The site on this target poses a mixed chemical problem. Aromatic rings, prolines and aliphatic side chains offer surface to bury, but they lie among charged groups and loop backbone that need polar partners once water is displaced. A binder has to satisfy both across a surface built from helices and loops.

The target is an Activator of Hsp90 ATPase homologue 1/2-like C-terminal domain-containing protein, possibly just one domain of it, and the binder is an 87-residue minibinder. All structures and binding outcomes here are computational estimates, and none has been measured.

Target sequence: MEKMIEKEIVVNAEIDEVWNAWTTESGVRTFFAPQSRINLSEGGEYEMYFIPDAPEGYKGGEGCKVLKVIPPTHFVFTWNFPPSIPLLRNSSAKTEVSIDLEKISSSATKVKLTHYGWQEGEDWDSGFDYFSAAWSVVLNRLKSSFNSGPVDWN

Starting binder: MSRSFADRLANVAIIFLPAKNSDLLEEIAEFLANNEDNVDDEKFEKLYEKLKKPIEKISEQKGFILKKLERIREDAREDRERRRRRR

In silico complex, binder last:
């Protein structure tokens, strides 16, 4: 059994709105990161810059890529490690994140996030615990964005 | 104060908090979930201090990170002063 991070929330939005939140630069700016680079095709960029004014390599998701796109329900991208785990961040090691959307109604969408591809090792275990916490922040922001408006990064 | 100052702290944590401090990142996640619109000034200051401590012990990019944290705190204080003048 491969270990994975699994998170599930319901957001108060129609499925196409939630899809656009994950898959467009203007969308991710509402909850995920203040800046990004997205090319929505297999092999395209999916880079989130959580701290855009940080030095290159320290902004966040540099080097992450789209793996699969099935609008409006299924989206897979690669994910990197934070600078605080430098051996993995500076390697070619990547994990994968799957976003699965299910329409509940015209005003409610279920979002399932699955983060997998974890290998053995202390740094991998640290990353697993770390991202389990970090995804809680991101998903709470997504939910809040449809209830209270987009995150104010300023 | 505005929730935005806590969100800026959280982004610093997401990128730079040592991986061994994942319990603090969980605490930040809970804090944000419970304070969707506004954040208590005293709770913000406590969060800032909790985040600053592990960062003071790292070497890589430390100068940039500490300045970033202080700028966020200064912006929050300026916002607090503006709110007081409107009373």
């Amino acid at each position: 059994m491969e270990k994975m991070i699994e998170k599930e929330i319901v957001v108060n939005a129609e499925i196409d709105e939630v899809w656009n939140a994950w898959t467009t630069e203007s969308g991710v700016r509402t909850f995920f990161a203040p800046q990004s680079r997205i090319n929505l095709s297999e092999g395209g960029e999916y880079e989130m810059y959580f701290i855009p004014d940080a030095p290159e390599g320290y902004k966040g998701g540099e080097g992450c890529k789209v793996l699969k796109v099935i609008p409006p329900t299924h989206f897979v991208f690669t994910w990197n490690f934070p600078p605080s785990i430098p051996l993995l961040r500076n390697s070619s090691a990547k994990t994968e994140v799957s976003i699965d959307l299910e329409k509940i109604s015209s005003s409610a969408t279920k979002v399932k996030l699955t983060h997998y591809g974890w290998q053995e090792g202390e740094d991998w275990d640290s990353g697993f615990d770390y991202f389990s916490a970090a995804w809680s922040v991101v998903l709470n922001r997504l939910k809040s964005s449809f209830n209270s408006g987009p995150v104010d990064w300023n | 104060m505005s929730r935005s100052f806590a969100d800026r702290l959280a982004n610093v944590a997401i990128i730079f908090l040592p991986a061994k401090n994942s319990d603090l990142l969980e605490e930040i996640a809970e804090f944000l979930a419970n304070n969707e619109d506004n954040v208590d000034d005293e709770k913000f200051e406590k969060l800032y201090e909790k985040l600053k401590k592990p960062i003071e012990k790292i070497s890589e990019q430390k100068g940039f990170i500490l300045k970033k944290l202080e700028r966020i705190r200064e912006d929050a204080r300026e916002d607090r002063e503006r709110r007081r003048r409107r009373r």

In the starting model, the binder's helix 1 runs past target R141, F50 and I51, and the following loop meets target S84 and I85. Helix 2 lies along the target helix bearing Y130 and V137, while helix 4 and the loop before it face the target loop from I51 to Y58. Every mutation is in the binder, and each trial starts from the best design so far.

Trial 1. If S4G+K68Q were made, binding would probably be little changed. Binder S4, in helix 1, rests against target D152, which glycine only grazes. In helix 4, the salt bridge from K68 to target D53 becomes a hydrogen bond from glutamine, and binder D37 gains a hydrogen bond to target S148. A neutral polar partner for target D53 seems tolerable in this combination. The starting design stays.

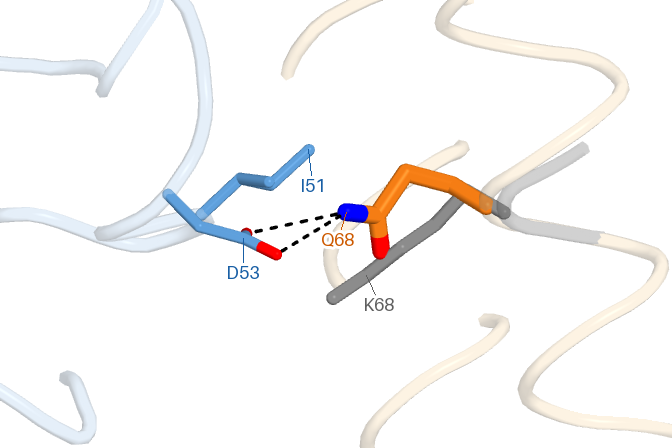
K68Q beside target I51 and D53, with the old side chain gray, the new one orange and target residues blue. In every panel, a dashed line is a polar contact in that particular model; only those that persist from model to model count as bonds in the text.

Trial 2. The I15L+Q61Y variant is predicted to bind far worse than the best design so far. In helix 1, binder I15 packs against target F50, I51 and P83, whereas leucine leaves F50 and reaches K59 and G60. At loop position 61, tyrosine adds target P55 to the existing Y58 contact. Binder N11 and V12 also lose their packing on target F50 and I51, so helix 1 may sit less snugly.

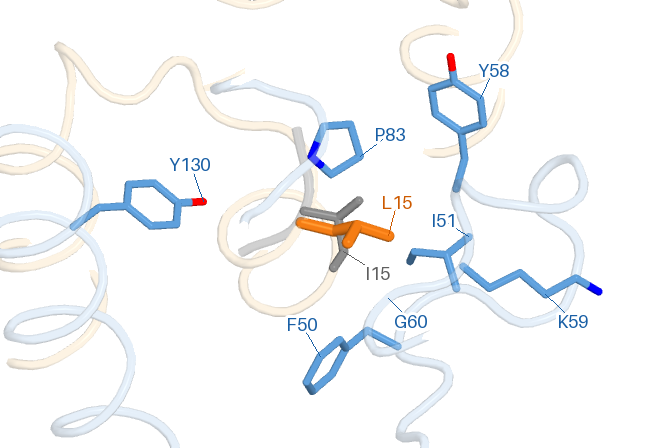
I15L among target F50, I51, K59, G60 and P83.

Trial 3. For N11W+L17W+A29W, the predicted verdict is a large loss. Binder N11 hydrogen-bonds to the target's F50 backbone and to R141, L17 bonds through its backbone to target S84, and A29 in helix 2 lies against target S136 and V137. The variant cannot be placed reliably, so its contacts are unknown. Three bulky indoles may simply not fit, and tryptophan is a poor substitute for the compact amide of asparagine.

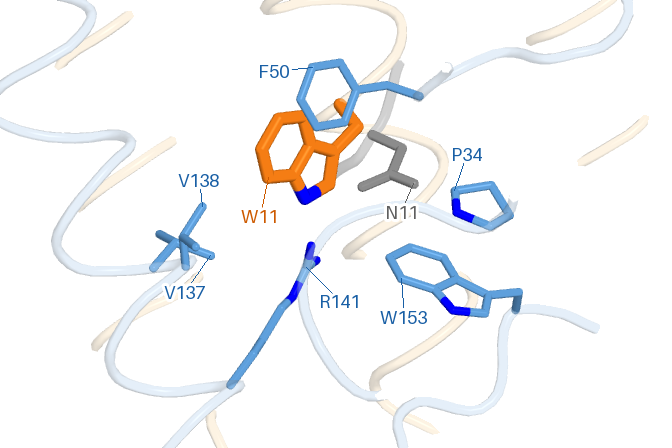
N11W with target F50, V137, R141 and W153.

Trial 4. Computationally, the binder carrying P18R+K68F binds much less favorably than the best design so far. Arginine at loop position 18 presses on target S84, which proline only brushes. Binder F68 covers target I51, D53 and A54 but leaves the D53 carboxylate without its salt bridge. Binder I14 loses target F50, and binder F16 and E60 lose interactions with target Y58. Either a loosened loop or a ring against a charge could be responsible.

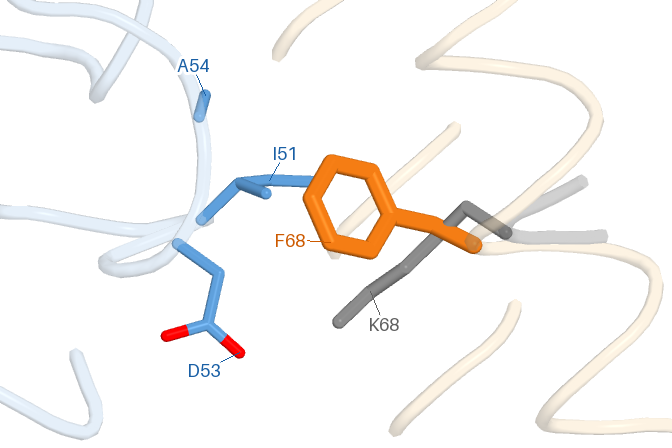
K68F beside target I51, D53 and A54.

Trial 5. With R3W+A13Y+I14V, binding would probably be severely compromised. All three lie in helix 1. Binder R3 sits near the like charge of target R141, the backbones of A13 and I14 hydrogen-bond to target Y130, and the I14 side chain packs on target F50 and V137. No dependable bound arrangement emerges. A shortened side chain at 14 or a crowding ring at 13 could plausibly unseat this end of the helix.

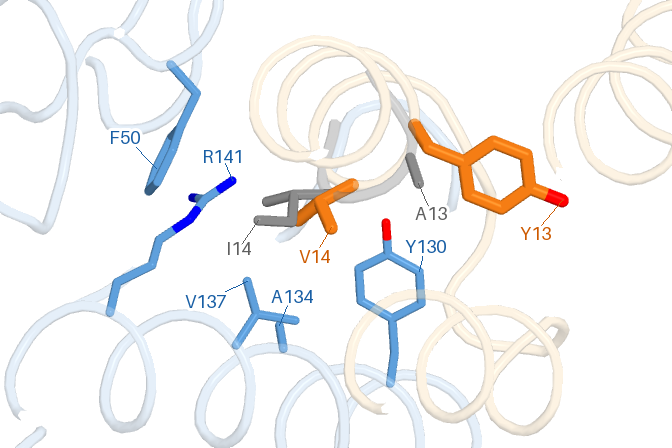
I14V and A13Y, laid onto the earlier design's pose, near target F50, Y130 and V137.

Trial 6. The I15L+E36N variant is judged about equivalent in predicted binding. Binder L15 now keeps target F50, I51 and P83 while adding K59 and G60. N36, in helix 2, turns a glancing contact with target S144 into a hydrogen bond, though binder R8 loses its bond to the target's N154 backbone. Leucine can evidently be accommodated, which points to Q61Y, or its pairing with I15L, as the trouble in trial 2. The starting design stays.

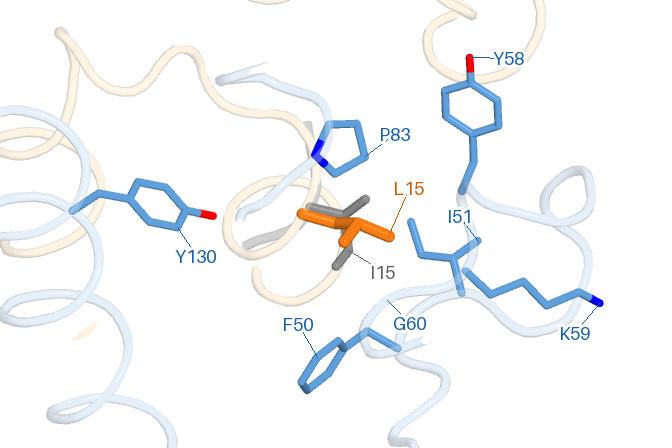
I15L with target F50, I51, K59, G60 and P83.

Trial 7. For I15V+E36P+Q61K, the predicted verdict is a gain. Binder V15 holds target F50, I51 and P83 with one carbon fewer than isoleucine. K61 lies across target P55 as well as Y58, a surface suited to the methylenes of lysine, and P36 makes no lasting contact. Binder V12 and F16 lose packing on target I51, and R8 loses its hydrogen bond, so the contacts do not readily explain the gain. All three mutations are carried forward.

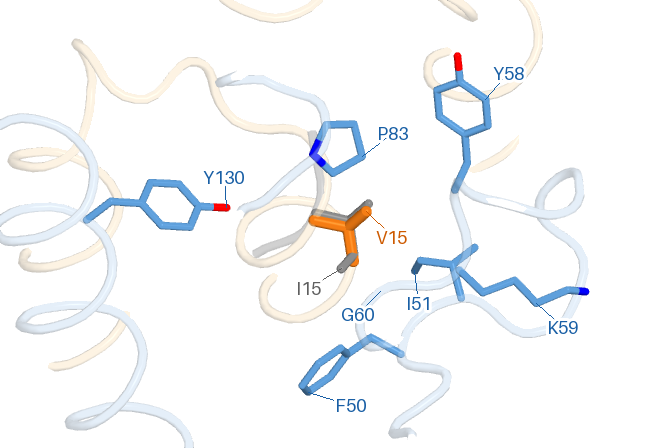
I15V with target F50, I51 and P83.

Trial 8. Computationally, the binder carrying R8L+F64I binds comparably to the best design so far. In helix 1, R8 packs on target W153, which leucine scarcely reaches. In helix 4, F64 spans target I51, D53, A54 and P55, but isoleucine keeps only P55. New packing of binder V15 on target G60 and binder F16 on target I51 may compensate. Neither mutation is kept.

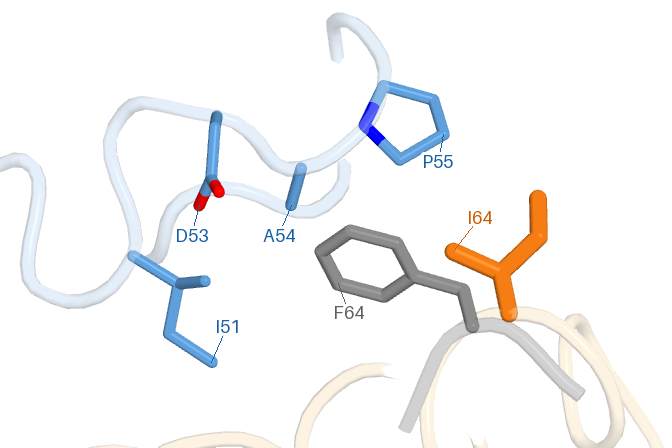
F64I beside target I51, D53, A54 and P55.

Trial 9. If S4K+A19I were made, binding would probably improve. Binder K4 forms a salt bridge with target D152, where serine only packs, and also reaches N154. In the loop after helix 1, I19 extends alanine's contacts with target I85 and S126 to P82 and Y130. Binder S22 gains target Y130, although binder R8 and N11 lose target W153. Both a matched charge and a better-filled nonpolar recess make chemical sense, and their shares cannot be separated. The pair joins the best design so far.

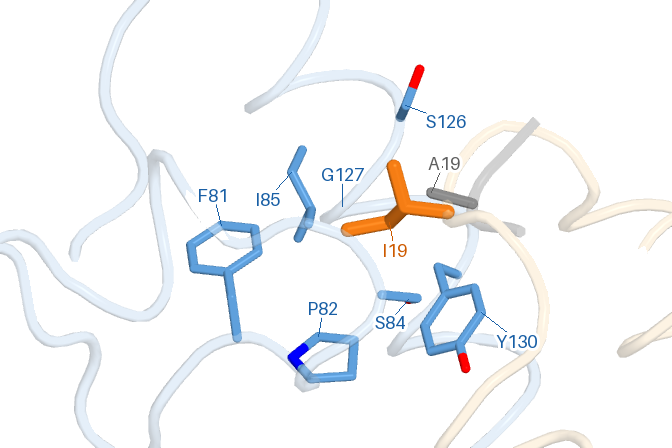
A19I among target P82, I85, S126 and Y130.

Trial 10. The R3Q+V12A+E60R variant is predicted to bind far worse. Q3 removes the like charge near target R141 but finds no steady partner, and binder position 12 only skims target I51 with either side chain. At loop position 60, arginine keeps the hydrogen bond to target Y58 but loses glutamate's packing against it. Binder K4 also slips off target N154. The charge reversal at 60 may matter, but these modest contact changes leave the size of the loss unexplained.

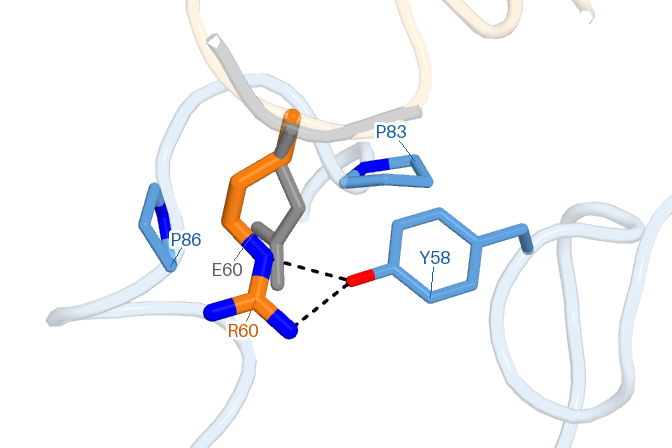
E60R near target Y58, P83 and P86.

Trial 11. For E26I+A29L, the predicted verdict is a large loss. Both helix 2 positions touch the target only lightly beforehand. Afterwards binder I26 packs on target A133, and L29 on target V137. Meanwhile binder N11, I14 and V15 lose target F50, V137 and G60, respectively. Extra bulk on helix 2 may displace helix 1 from the surface they share.

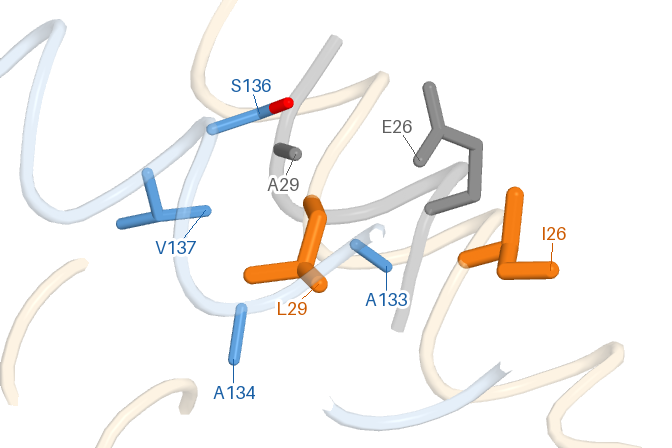
A29L and E26I facing target A133, S136 and V137.

Trial 12. Computationally, the binder carrying D7M+F16M binds much less favorably. In helix 1, D7 makes a salt bridge and a backbone hydrogen bond with target R141, while methionine merely packs on R141 and V151. Binder F16 rests on target Y58, but M16 shifts to target P83. Giving up both a charge pair and an aromatic contact is a plausible cause.

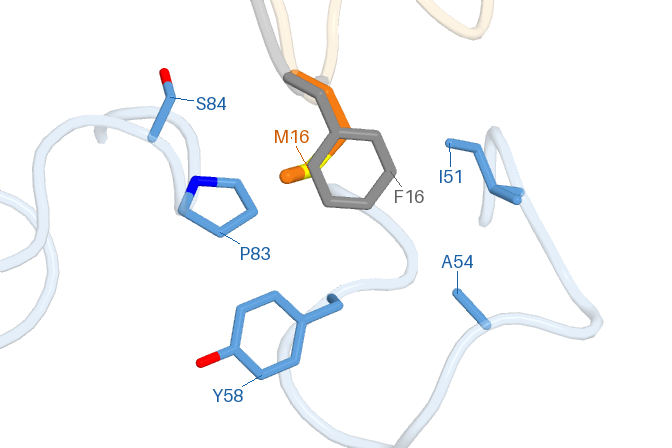
F16M near target I51, Y58 and P83.

Trial 13. With L17M+K20H, binding would probably be compromised. Both lie in the loop after helix 1. Binder M17 keeps the backbone hydrogen bond to target S84 and adds packing on Y130, while H20 gives up lysine's faint contact with target S126. Binder K68 loses target I51. Little here accounts for the decline, which might instead involve the loop's shape or charge.

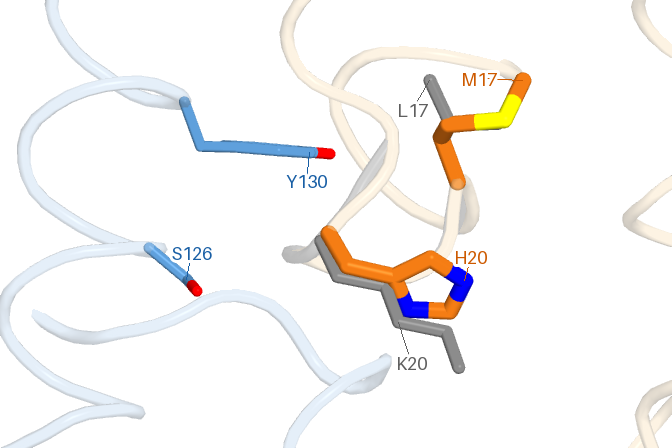
L17M and K20H near target S126 and Y130.

Trial 14. The E26W+A29V variant is judged worse in predicted binding. Binder W26 settles on target S132 and A133, and V29 on target A133 and S136, where the original side chains make only light contact. Binder K68 again loses target I51. As in trial 11, enlarging this face of helix 2 adds local packing without benefit, perhaps because the two helices have little room between them.

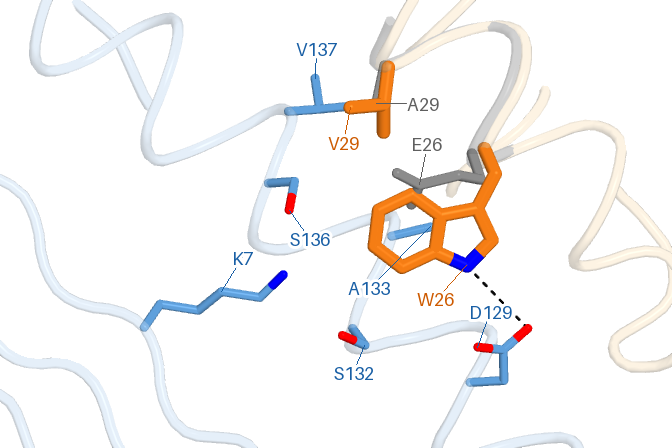
E26W and A29V facing target S132, A133 and S136.

Trial 15. For I14Q+S22R+L32I, the predicted verdict is a large loss. Binder Q14 retains the backbone bond to target Y130 but loses isoleucine's packing on F50 and V137. In helix 2, R22 gains a salt bridge to target D129 while leaving Y130, and I32 loses leucine's contact with target V137. Binder N11, V15 and I19 each shed a contact too. A new ion pair seems unable to repay so much lost nonpolar packing.

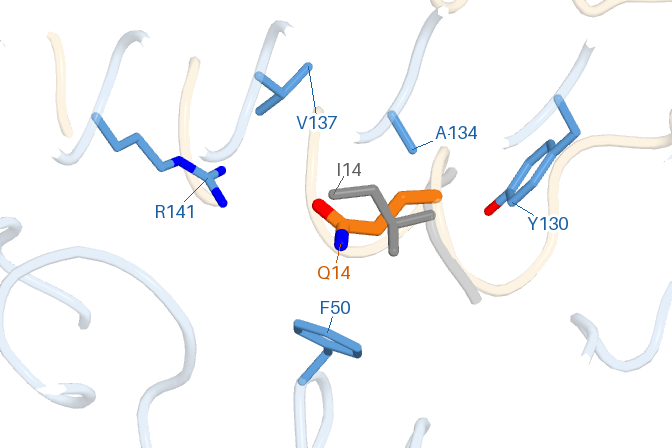
I14Q among target F50, Y130 and V137.

Trial 16. Computationally, the binder carrying A29V+A33L binds less favorably than the best design so far. Along helix 2, V29 firms up contact with target S136 and V137, and L33 with target N140. Binder D7 loses target V151, and binder K68 loses target I51. Every variant that enlarges position 29 has fared worse, which suggests limited space there, although none changes it alone.

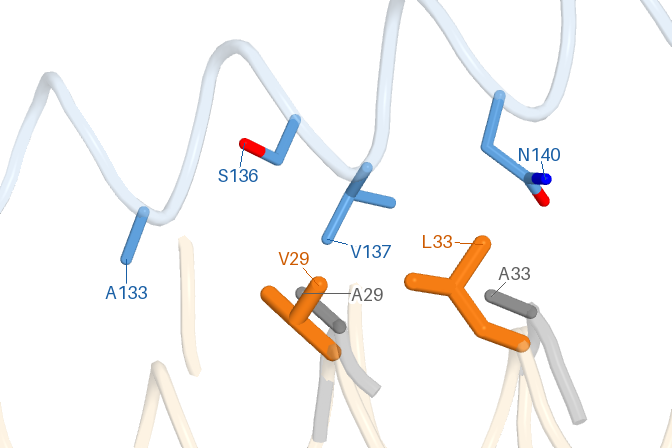
A29V and A33L facing target S136, V137 and N140.

Trial 17. If A10S+K68R were made, binding would probably suffer greatly. In helix 1, S10 hydrogen-bonds to target R141, which alanine hardly reaches. Binder R68 preserves both the salt bridge to target D53 and the packing on I51. Farther away, binder V15 loses target G60 and binder I19 loses target P82. The local contacts do not explain the result, though a small shift of the whole binder might.

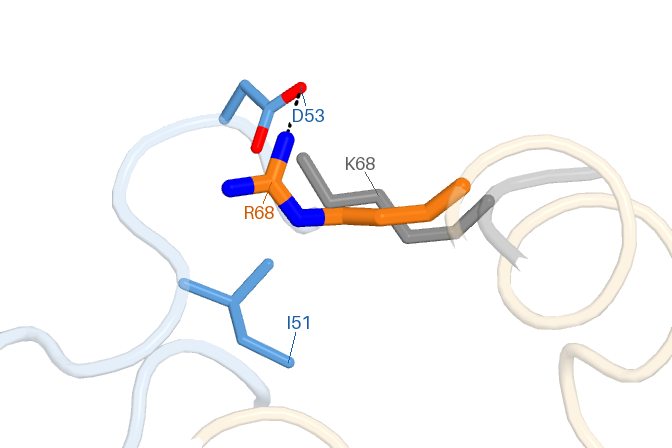
K68R beside target I51 and D53.

Trial 18. The I19A+K20E+K61G variant is predicted to bind far worse. Binder A19 keeps target I85, S126 and Y130 but no longer reaches P82. E20 reverses a loop charge and loses a slight contact with target S126, while G61 abandons target P55 and Y58. Binder S22 also loses target Y130. The result fits useful roles for I19 and K61 without isolating either.

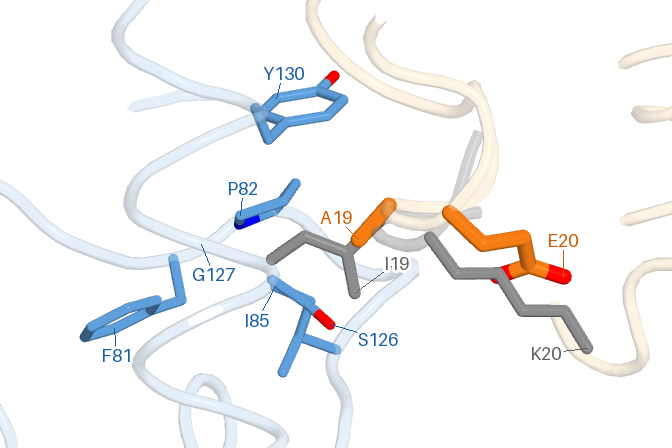
I19A and K20E near target P82, I85, S126 and Y130.

The best design overall comes from trial 9 and carries S4K+I15V+A19I+E36P+Q61K. It is predicted to bind far better than the starting design, and its interface is modelled with confidence.

Final binder: MSRKFADRLANVAIVFLPIKNSDLLEEIAEFLANNPDNVDDEKFEKLYEKLKKPIEKISEKKGFILKKLERIREDAREDRERRRRRR

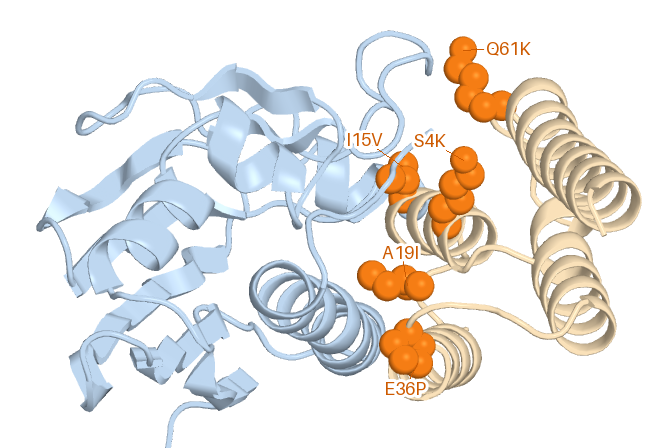
The whole final complex, with the target pale blue, the binder pale orange and side chains that differ from the start as orange spheres.

Because every trial combines mutations, the preferences of individual positions are inferences. The predictions favor a nonpolar center, with isoleucine at binder position 14 against target F50 and V137, a medium aliphatic side chain such as valine at 15 against target F50, I51 and P83, and isoleucine at 19 reaching target P82 and Y130. Binder L25 and L32 extend this packing along the target helix, and backbone hydrogen bonds from binder 13, 14 and 17 meet target Y130 and S84.

Around that center, the predictions favor matched polar groups: binder K4 for target D152, binder D7 and N11 for target R141, and lysine at 68 for target D53, where glutamine also appears tolerable. Target Y58 is best served by binder F16, E60 and K61, while positions 8 and 64 seem more forgiving. They disfavor added bulk at binder 26 and 29, a shorter or polar side chain at 14, and replacement of D7 or N11 with nonpolar residues. A new contact at the edge is not expected to help when it comes with looser packing at the center.